# Shaping an antibody interface against a nuclease

The target is a nuclease, an enzyme that cleaves nucleic acids, and the sequence used may be a single domain of it. The site considered here combines a helix, part of a strand and neighbouring loops.

Target sequence: MTAPVVAPAFTYRAQVVRWVDGDTVDLRVDLGFYASSEQRCRLLFVDTPERGQPGQHEATAFSTGYAPPGTPVVIRSEKGADKYGRFLVELMSPTADRTVNVALIEAGLAKPYFGGKKES

Starting antibody Fv: VH: EVKLVESGGGLVQPGGSLRLACATSGFTFSDYGMSWVRQPPGKALEWLGFISDDDDEVTTEYSASVKGRFTISRDNSQSSLYLQMNTLRAEDSATYYCARDKERNENFLEYWGQGTLVTVSA VL: DIVMTQSPSSLAVSAGEKVTMNCKSSQSLLFERYKLNYLAWYQQKPGQSPKLLIYWAKYRESGVPDRFTGSGSGTDFALTISSVQAEDLAVYYCKQVEKGPTFGGGTKLEIK

On the target, the helix contributes Asn101, Val102, Ile105 and Glu106, the strand Glu90, and the loops Leu44, Phe45, Thr99, Ala110 through Gly115, and Lys117. Binder residues carry H: or L: for the heavy or light chain and are numbered sequentially along each; unprefixed residues are the target's. All structures and effects on binding are computational judgements drawn from structure prediction, not measurements. Each design is compared with the parent sequence, the best obtained up to that point.

## The light-chain loops

The first design introduces L:K35P in CDR-L1. No contacts can be assigned to L:Lys35, because the starting antibody has no reliably modelled position on the target. Following this change, the antibody is predicted to bind more strongly, and it becomes the parent sequence. L:Pro35 rests against Ile105 and Glu106. A compact ring plausibly suits this helical surface, and it may also stiffen the loop.

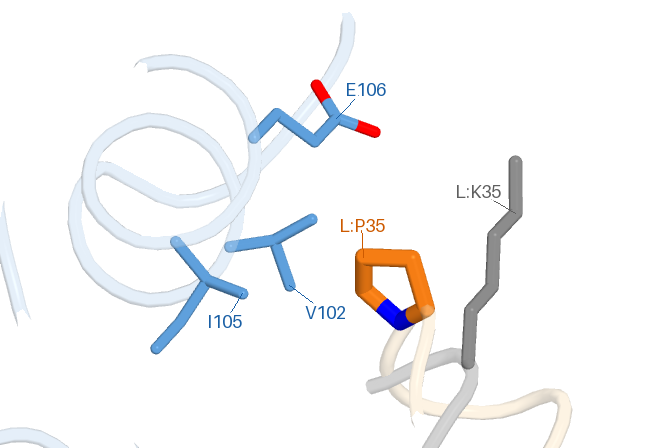
L:K35P beside target Val102, Ile105 and Glu106, with the old side chain gray, the new one orange and target residues blue. These views use one predicted model apiece and draw its polar contacts as dashes; some don't hold up in repeat predictions, and the text doesn't count them.

L:P35M/L:L36W replaces that proline and the adjacent leucine, which lies against Pro112 and Phe114. Under these changes, predicted affinity drops sharply, and no dependable complex emerges. Both replacements are larger and may crowd the surface, although their effects cannot be separated.

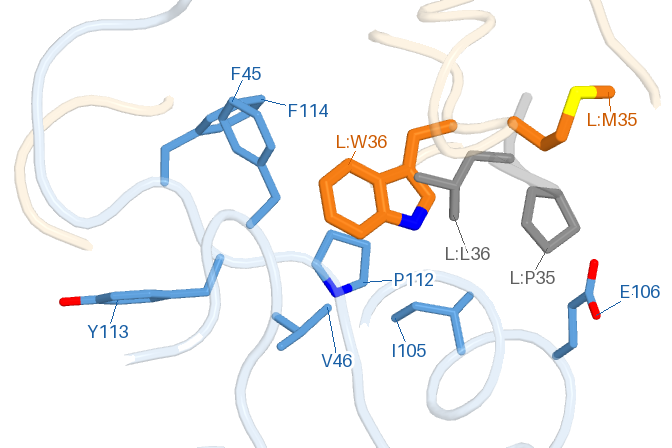
L:P35M/L:L36W with target residues including Ile105, Glu106, Pro112 and Phe114.

H:D53N/L:R33I alters a CDR-H2 aspartate with no persistent target contact and a CDR-L1 arginine that forms a salt bridge with Glu90. The result is a looser predicted binder than the parent sequence, with an uncertain placement. Isoleucine cannot pair with Glu90, but this design does not establish that the missing bridge is the cause.

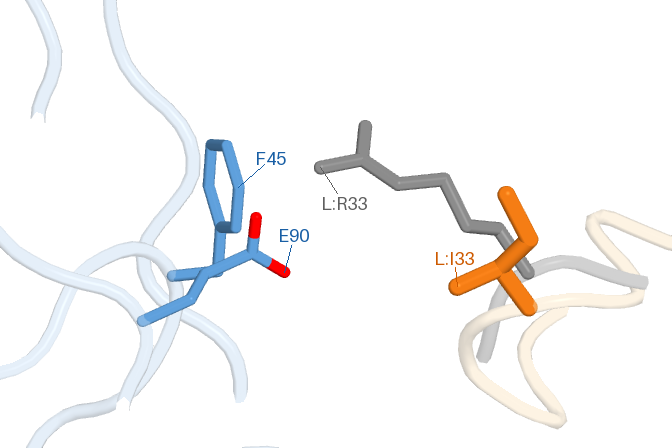
L:R33I near target Phe45 and Glu90.

In CDR-L2, L:Y59F removes the hydroxyl from a tyrosine lying against Lys111 and Pro112. The antibody is expected to bind about as strongly as before, and the change is not kept. Phenylalanine preserves both contacts, and L:Tyr34 additionally reaches Ile105. The ring appears to supply the packing without help from the hydroxyl.

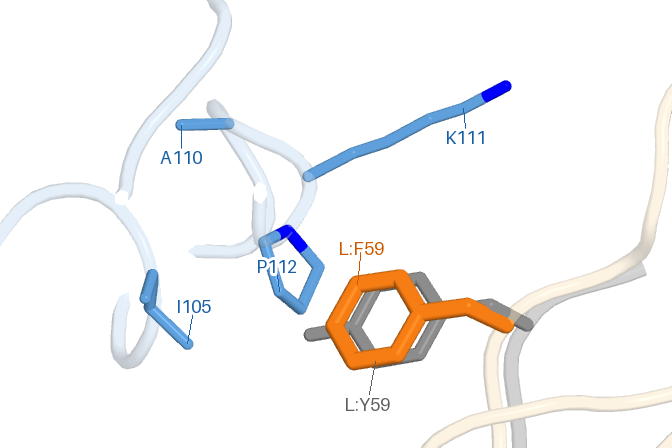
L:Y59F beside target Ile105, Ala110, Lys111 and Pro112.

H:D53N/L:Y59F combines the same ring substitution with the change at the non-contacting aspartate. Computed affinity holds steady, so the parent sequence stays. H:Asn53 finds no lasting partner, L:Phe59 retains only Pro112, and L:Tyr34 and L:Leu36 both reach Ile105. Since H:D53N is tolerated here, L:R33I is the likelier source of the earlier loss.

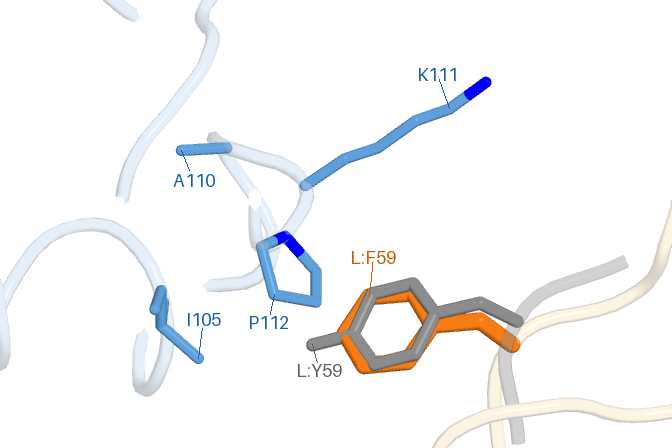
L:Y59F, made alongside H:D53N, near target Ile105, Lys111 and Pro112.

L:P35E/L:Y59S replaces the proline on Ile105 and Glu106 and the tyrosine on Lys111 and Pro112. This design is a far looser predicted binder and cannot be placed with confidence. Glutamate could be repelled by Glu106, while serine lacks a ring to cover Pro112; either or both may be responsible.

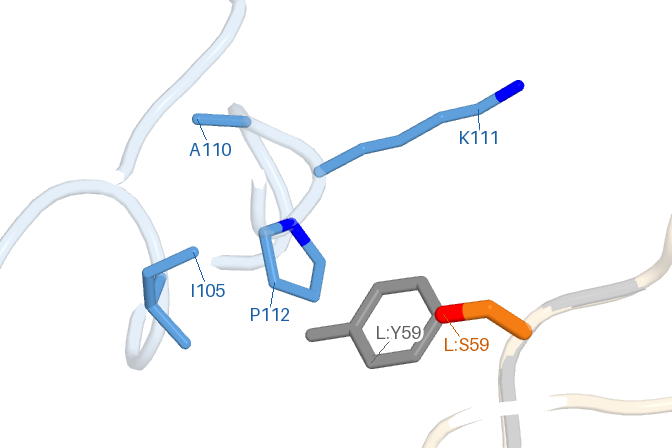
L:Y59S near target Lys111 and Pro112, with the variant overlaid on the earlier design's pose.

## The aromatic residues and the heavy-chain rim

H:D53E/L:F31L/L:Y34L/L:P35V changes the non-contacting aspartate and three CDR-L1 residues. L:Phe31 touches Phe114, L:Pro35 sits on the helix, and L:Tyr34 lies against Phe45, Asn101 and Val102 while hydrogen bonding to Glu90. Following these changes, predicted binding is much weaker, and the complex is unresolved. The new light-chain residues are all hydrophobic, which suggests that shape matters as well as nonpolar character, though no single change is isolated.

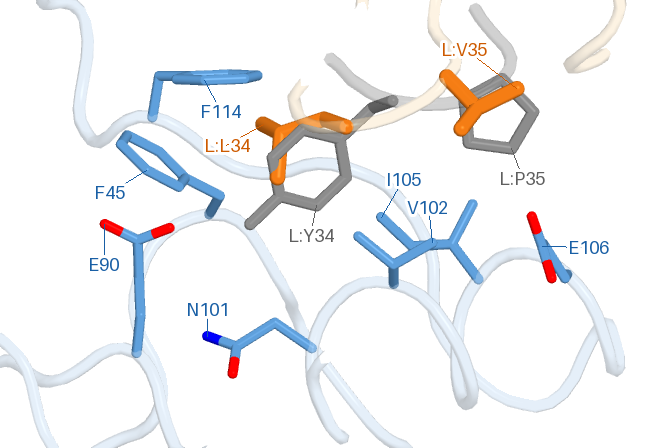
L:Y34L/L:P35V with target residues including Phe45, Glu90, Val102 and Ile105.

H:D31N/H:D55S/L:Y55F/L:Y59F removes two negative charges and two hydroxyls. H:Asp31 of CDR-H1 rests against Lys117, which H:Asp55 of CDR-H2 only grazes; framework L:Tyr55 brushes Lys111, and L:Tyr59 covers Lys111 and Pro112. Predicted affinity goes down, leaving no trustworthy binding mode. Because L:Y59F is neutral alone, suspicion falls on the others, perhaps through reduced attraction to Lys117.

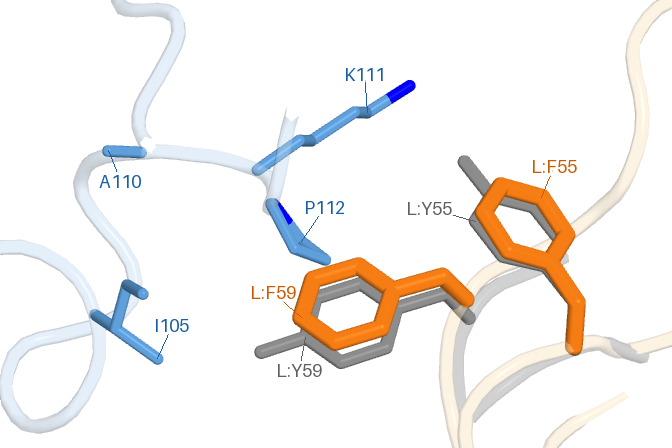
L:Y55F/L:Y59F beside target Ile105, Ala110, Lys111 and Pro112.

H:D55E/H:R104K/L:R33K/L:Y55N alters the light contacts with Lys117 and Lys111, the salt bridge to Glu90, and a CDR-H3 arginine lying against Gly115. The resulting antibody is predicted to be a much looser binder, again without a settled position. Every charge is conserved, so retaining charge is evidently insufficient, but the contacts do not identify the damaging change.

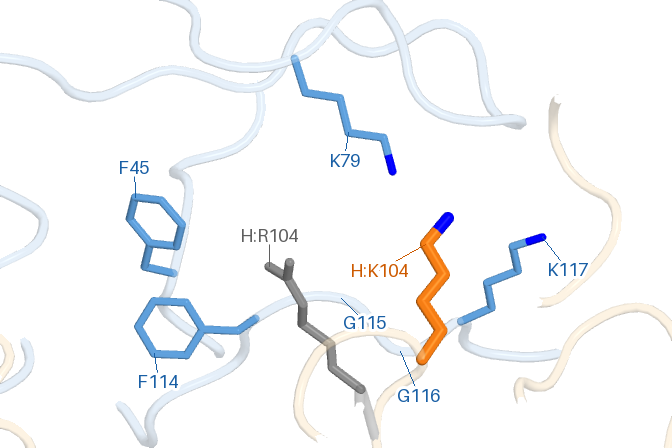
H:R104K near target residues including Phe114, Gly115, Gly116 and Lys117.

## CDR-H3 and the surrounding contacts

H:R104G/L:K99N removes the arginine side chain at Gly115 and replaces a CDR-L3 lysine with no regular target partner. Following this pair, the antibody is predicted to bind more strongly, and both changes enter the parent sequence. The binder shifts, and H:Gly104 forms backbone-to-backbone hydrogen bonds with Phe114 and Gly115, while L:Asn99 stays out of steady contact. Glycine probably lets the main chains approach closely, although a contribution from L:K99N cannot be excluded.

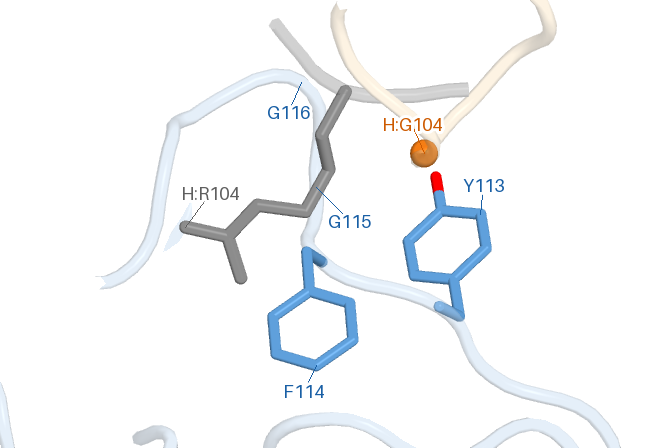
H:R104G beside target Tyr113 through Gly116, with the old binder overlaid on the new pose.

H:G104Y places an aromatic side chain on the residue making those backbone bonds. Under this single change, computed affinity falls steeply, and the complex loses its defined arrangement. The likely explanation is that the close approach leaves no room for a large side chain, or needs a backbone conformation that glycine adopts most easily.

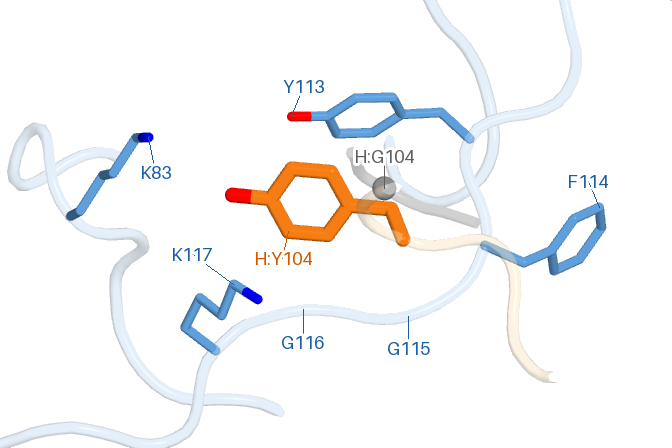
H:G104Y near target residues including Tyr113, Phe114 and Gly115.

H:D56Q/L:Y34I/L:Y38V/L:Y55N changes a CDR-H2 aspartate salt-bridged to Lys79, the tyrosine on Phe45, Asn101, Val102 and Glu90, a CDR-L1 tyrosine without stable contacts, and the tyrosine brushing Lys111. This design is predicted to bind about as tightly as the parent sequence and is not adopted.

L:Ile34 loses the Glu90 hydrogen bond but keeps the packing and adds Ile105. H:Gln56 merely skims Ala81, L:Val38 skims Lys118, and L:Asn55 has no steady partner. L:Phe31 and L:Arg33 gain Phe45, L:Pro35 trades Ile105 for Val102, and H:Glu103 leaves Tyr113. New nonpolar contacts may offset the lost polar ones, so tyrosine is not indispensable at L:34.

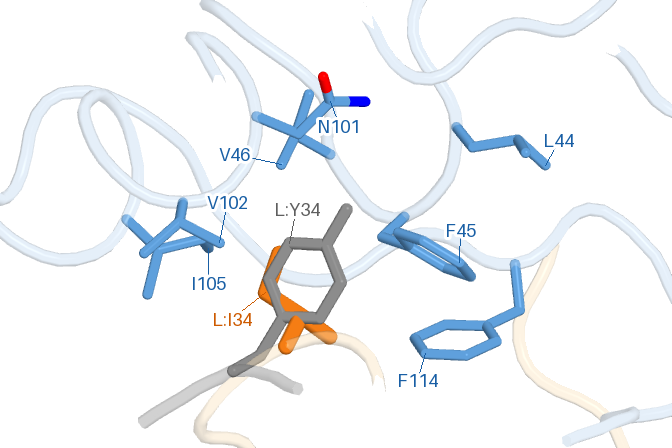
L:Y34I among target residues including Phe45, Asn101, Val102 and Ile105.

H:E103L replaces the CDR-H3 glutamate lying against Tyr113. Following this change, the antibody is expected to bind more weakly. The binder moves, and leucine only grazes Tyr113, Phe114 and Gly115. Its branched side chain may fit this loop less well than a longer, unbranched one.

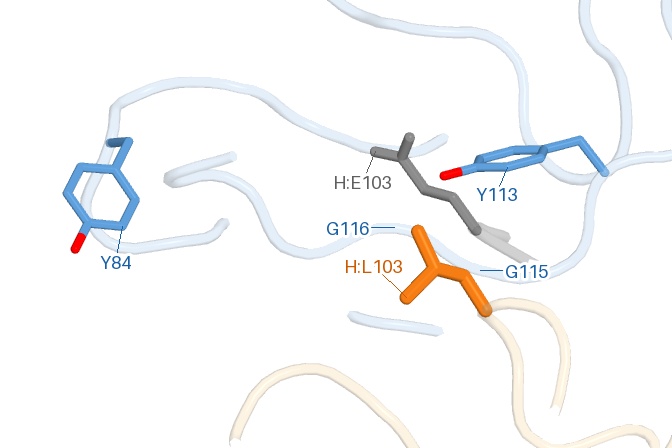
H:E103L near target Tyr84, Tyr113, Gly115 and Gly116.

## CDR-L1 and CDR-H3 together

L:L36E/L:G100A changes the leucine on Pro112 and Phe114 and a CDR-L3 glycine without a lasting contact. Under these changes, modelled affinity declines. L:Glu36 keeps Pro112 but loses Phe114, L:Pro35 loses Ile105, and L:Ala100 still has no steady partner. A charge on this nonpolar patch is the more plausible cause, though it is not tested alone.

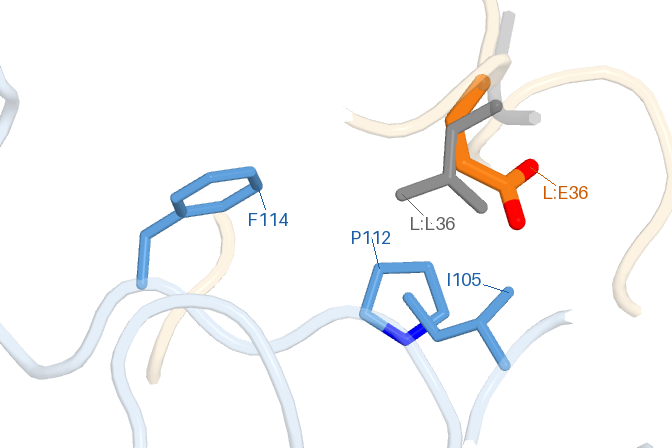
L:L36E beside target Ile105, Pro112 and Phe114.

H:D55E/H:E106P/L:R33E/L:Y59F spans both chains. In the parent sequence, H:Asp55 now grazes Lys83, H:Glu106 of CDR-H3 grazes Lys118, and L:Tyr59 lies on Lys111 and Pro112. L:Arg33 pairs with Glu90 but also sits near the positively charged Arg76. The result is a tighter predicted binder, and all four changes are carried forward.

The binder repositions: H:Glu55 brushes Lys117, H:Pro106 brushes Phe114, L:Phe59 keeps its contacts, and L:Glu33 rests on Val102. L:Phe31 gains Phe45, and L:Tyr55 gains Pro112. Both L:Glu32 and L:Glu33 now lie near Glu90, which should be unfavourable. Added packing and relief of the Arg76 repulsion may outweigh this, but no one change can be credited. The salt bridge is dispensable in this arrangement.

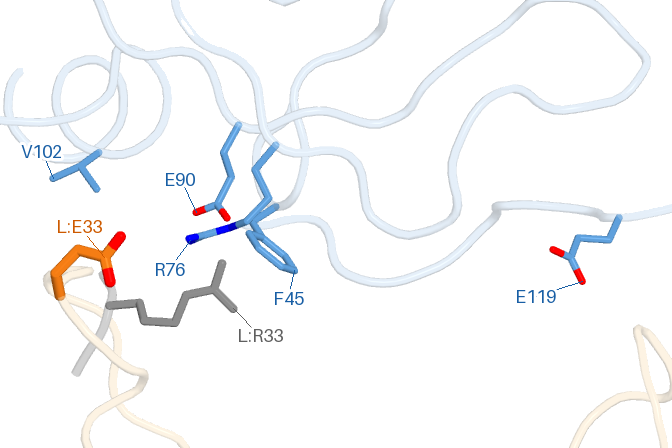
L:R33E with target residues including Phe45, Arg76, Glu90 and Val102.

H:E103M/L:L36I replaces the glutamate on Tyr113 and the leucine that now spans Ile105, Pro112 and Phe114. The antibody is predicted to bind about as strongly as before, and neither change is kept. Methionine retains Tyr113 and extends along Gly116 through Glu119, consistent with an unbranched chain fitting here. Meanwhile, L:Ile36 loses Ile105 and L:Tyr55 loses Pro112, so gains and losses may cancel.

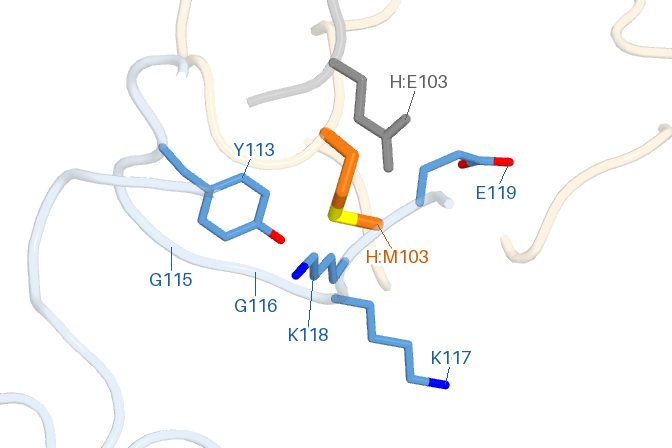
H:E103M alongside target Tyr113 and Gly115 through Glu119.

H:E103Q/L:F31Y/L:Y34R/L:Y55L alters the glutamate on Tyr113, the phenylalanine on Phe45 and Phe114, the tyrosine on Phe45, Asn101, Val102 and Glu90, and the tyrosine on Pro112. Predicted affinity goes down markedly, and no credible complex remains. Bringing a charge and a hydroxyl to the nonpolar surface around Phe45 may be costly, but the four effects are confounded.

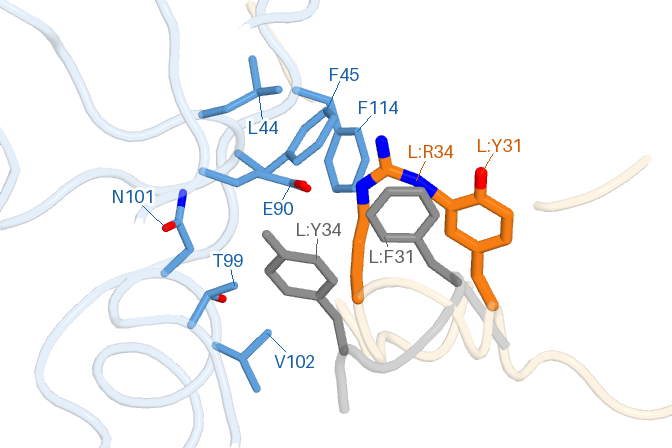
L:F31Y/L:Y34R among target residues including Phe45, Glu90, Val102 and Phe114.

## What the target wants from a binder

The best design carries H:D55E/H:R104G/H:E106P/L:R33E/L:K35P/L:Y59F/L:K99N. It is predicted to bind far better than the starting antibody, with moderate confidence in the modelled interface.

Final sequence: VH: EVKLVESGGGLVQPGGSLRLACATSGFTFSDYGMSWVRQPPGKALEWLGFISDDEDEVTTEYSASVKGRFTISRDNSQSSLYLQMNTLRAEDSATYYCARDKEGNPNFLEYWGQGTLVTVSA VL: DIVMTQSPSSLAVSAGEKVTMNCKSSQSLLFEEYPLNYLAWYQQKPGQSPKLLIYWAKFRESGVPDRFTGSGSGTDFALTISSVQAEDLAVYYCKQVENGPTFGGGTKLEIK

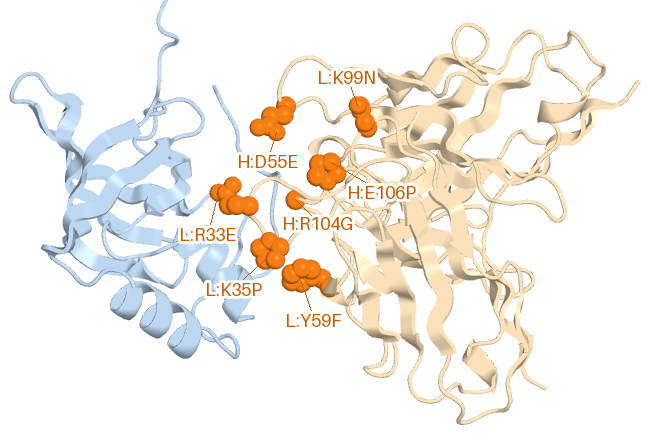
The whole final complex, with the target pale blue, the binder pale orange and side chains that differ from the start as orange spheres.

The predictions favour a well-shaped, largely nonpolar CDR-L1. They support proline at L:35 against Ile105 and Glu106, phenylalanine at L:31 against Phe45 and Phe114, and leucine at L:36 across Ile105, Pro112 and Phe114. L:34 suits tyrosine against Phe45, Asn101 and Val102, with a hydrogen bond to Glu90. Isoleucine is tolerated at L:34 and at L:36, each in one combination. Around Pro112, the models favour aromatic rings: tyrosine or phenylalanine at L:59, supported by L:Tyr55 and the unvaried L:Trp56.

In CDR-H3, they favour glycine at H:104 for backbone bonding with Phe114 and Gly115, and glutamate, or possibly methionine, at H:103 against Tyr113. They disfavour a bulky residue at H:104 and leucine at H:103. Less certainly, since the evidence comes from combined changes, they argue against replacing L:Pro35, enlarging L:36, stripping the ring from L:59, or placing charge at L:34 or L:36. Overall, the predictions favour close packing and backbone fit over preserving a salt bridge to Glu90.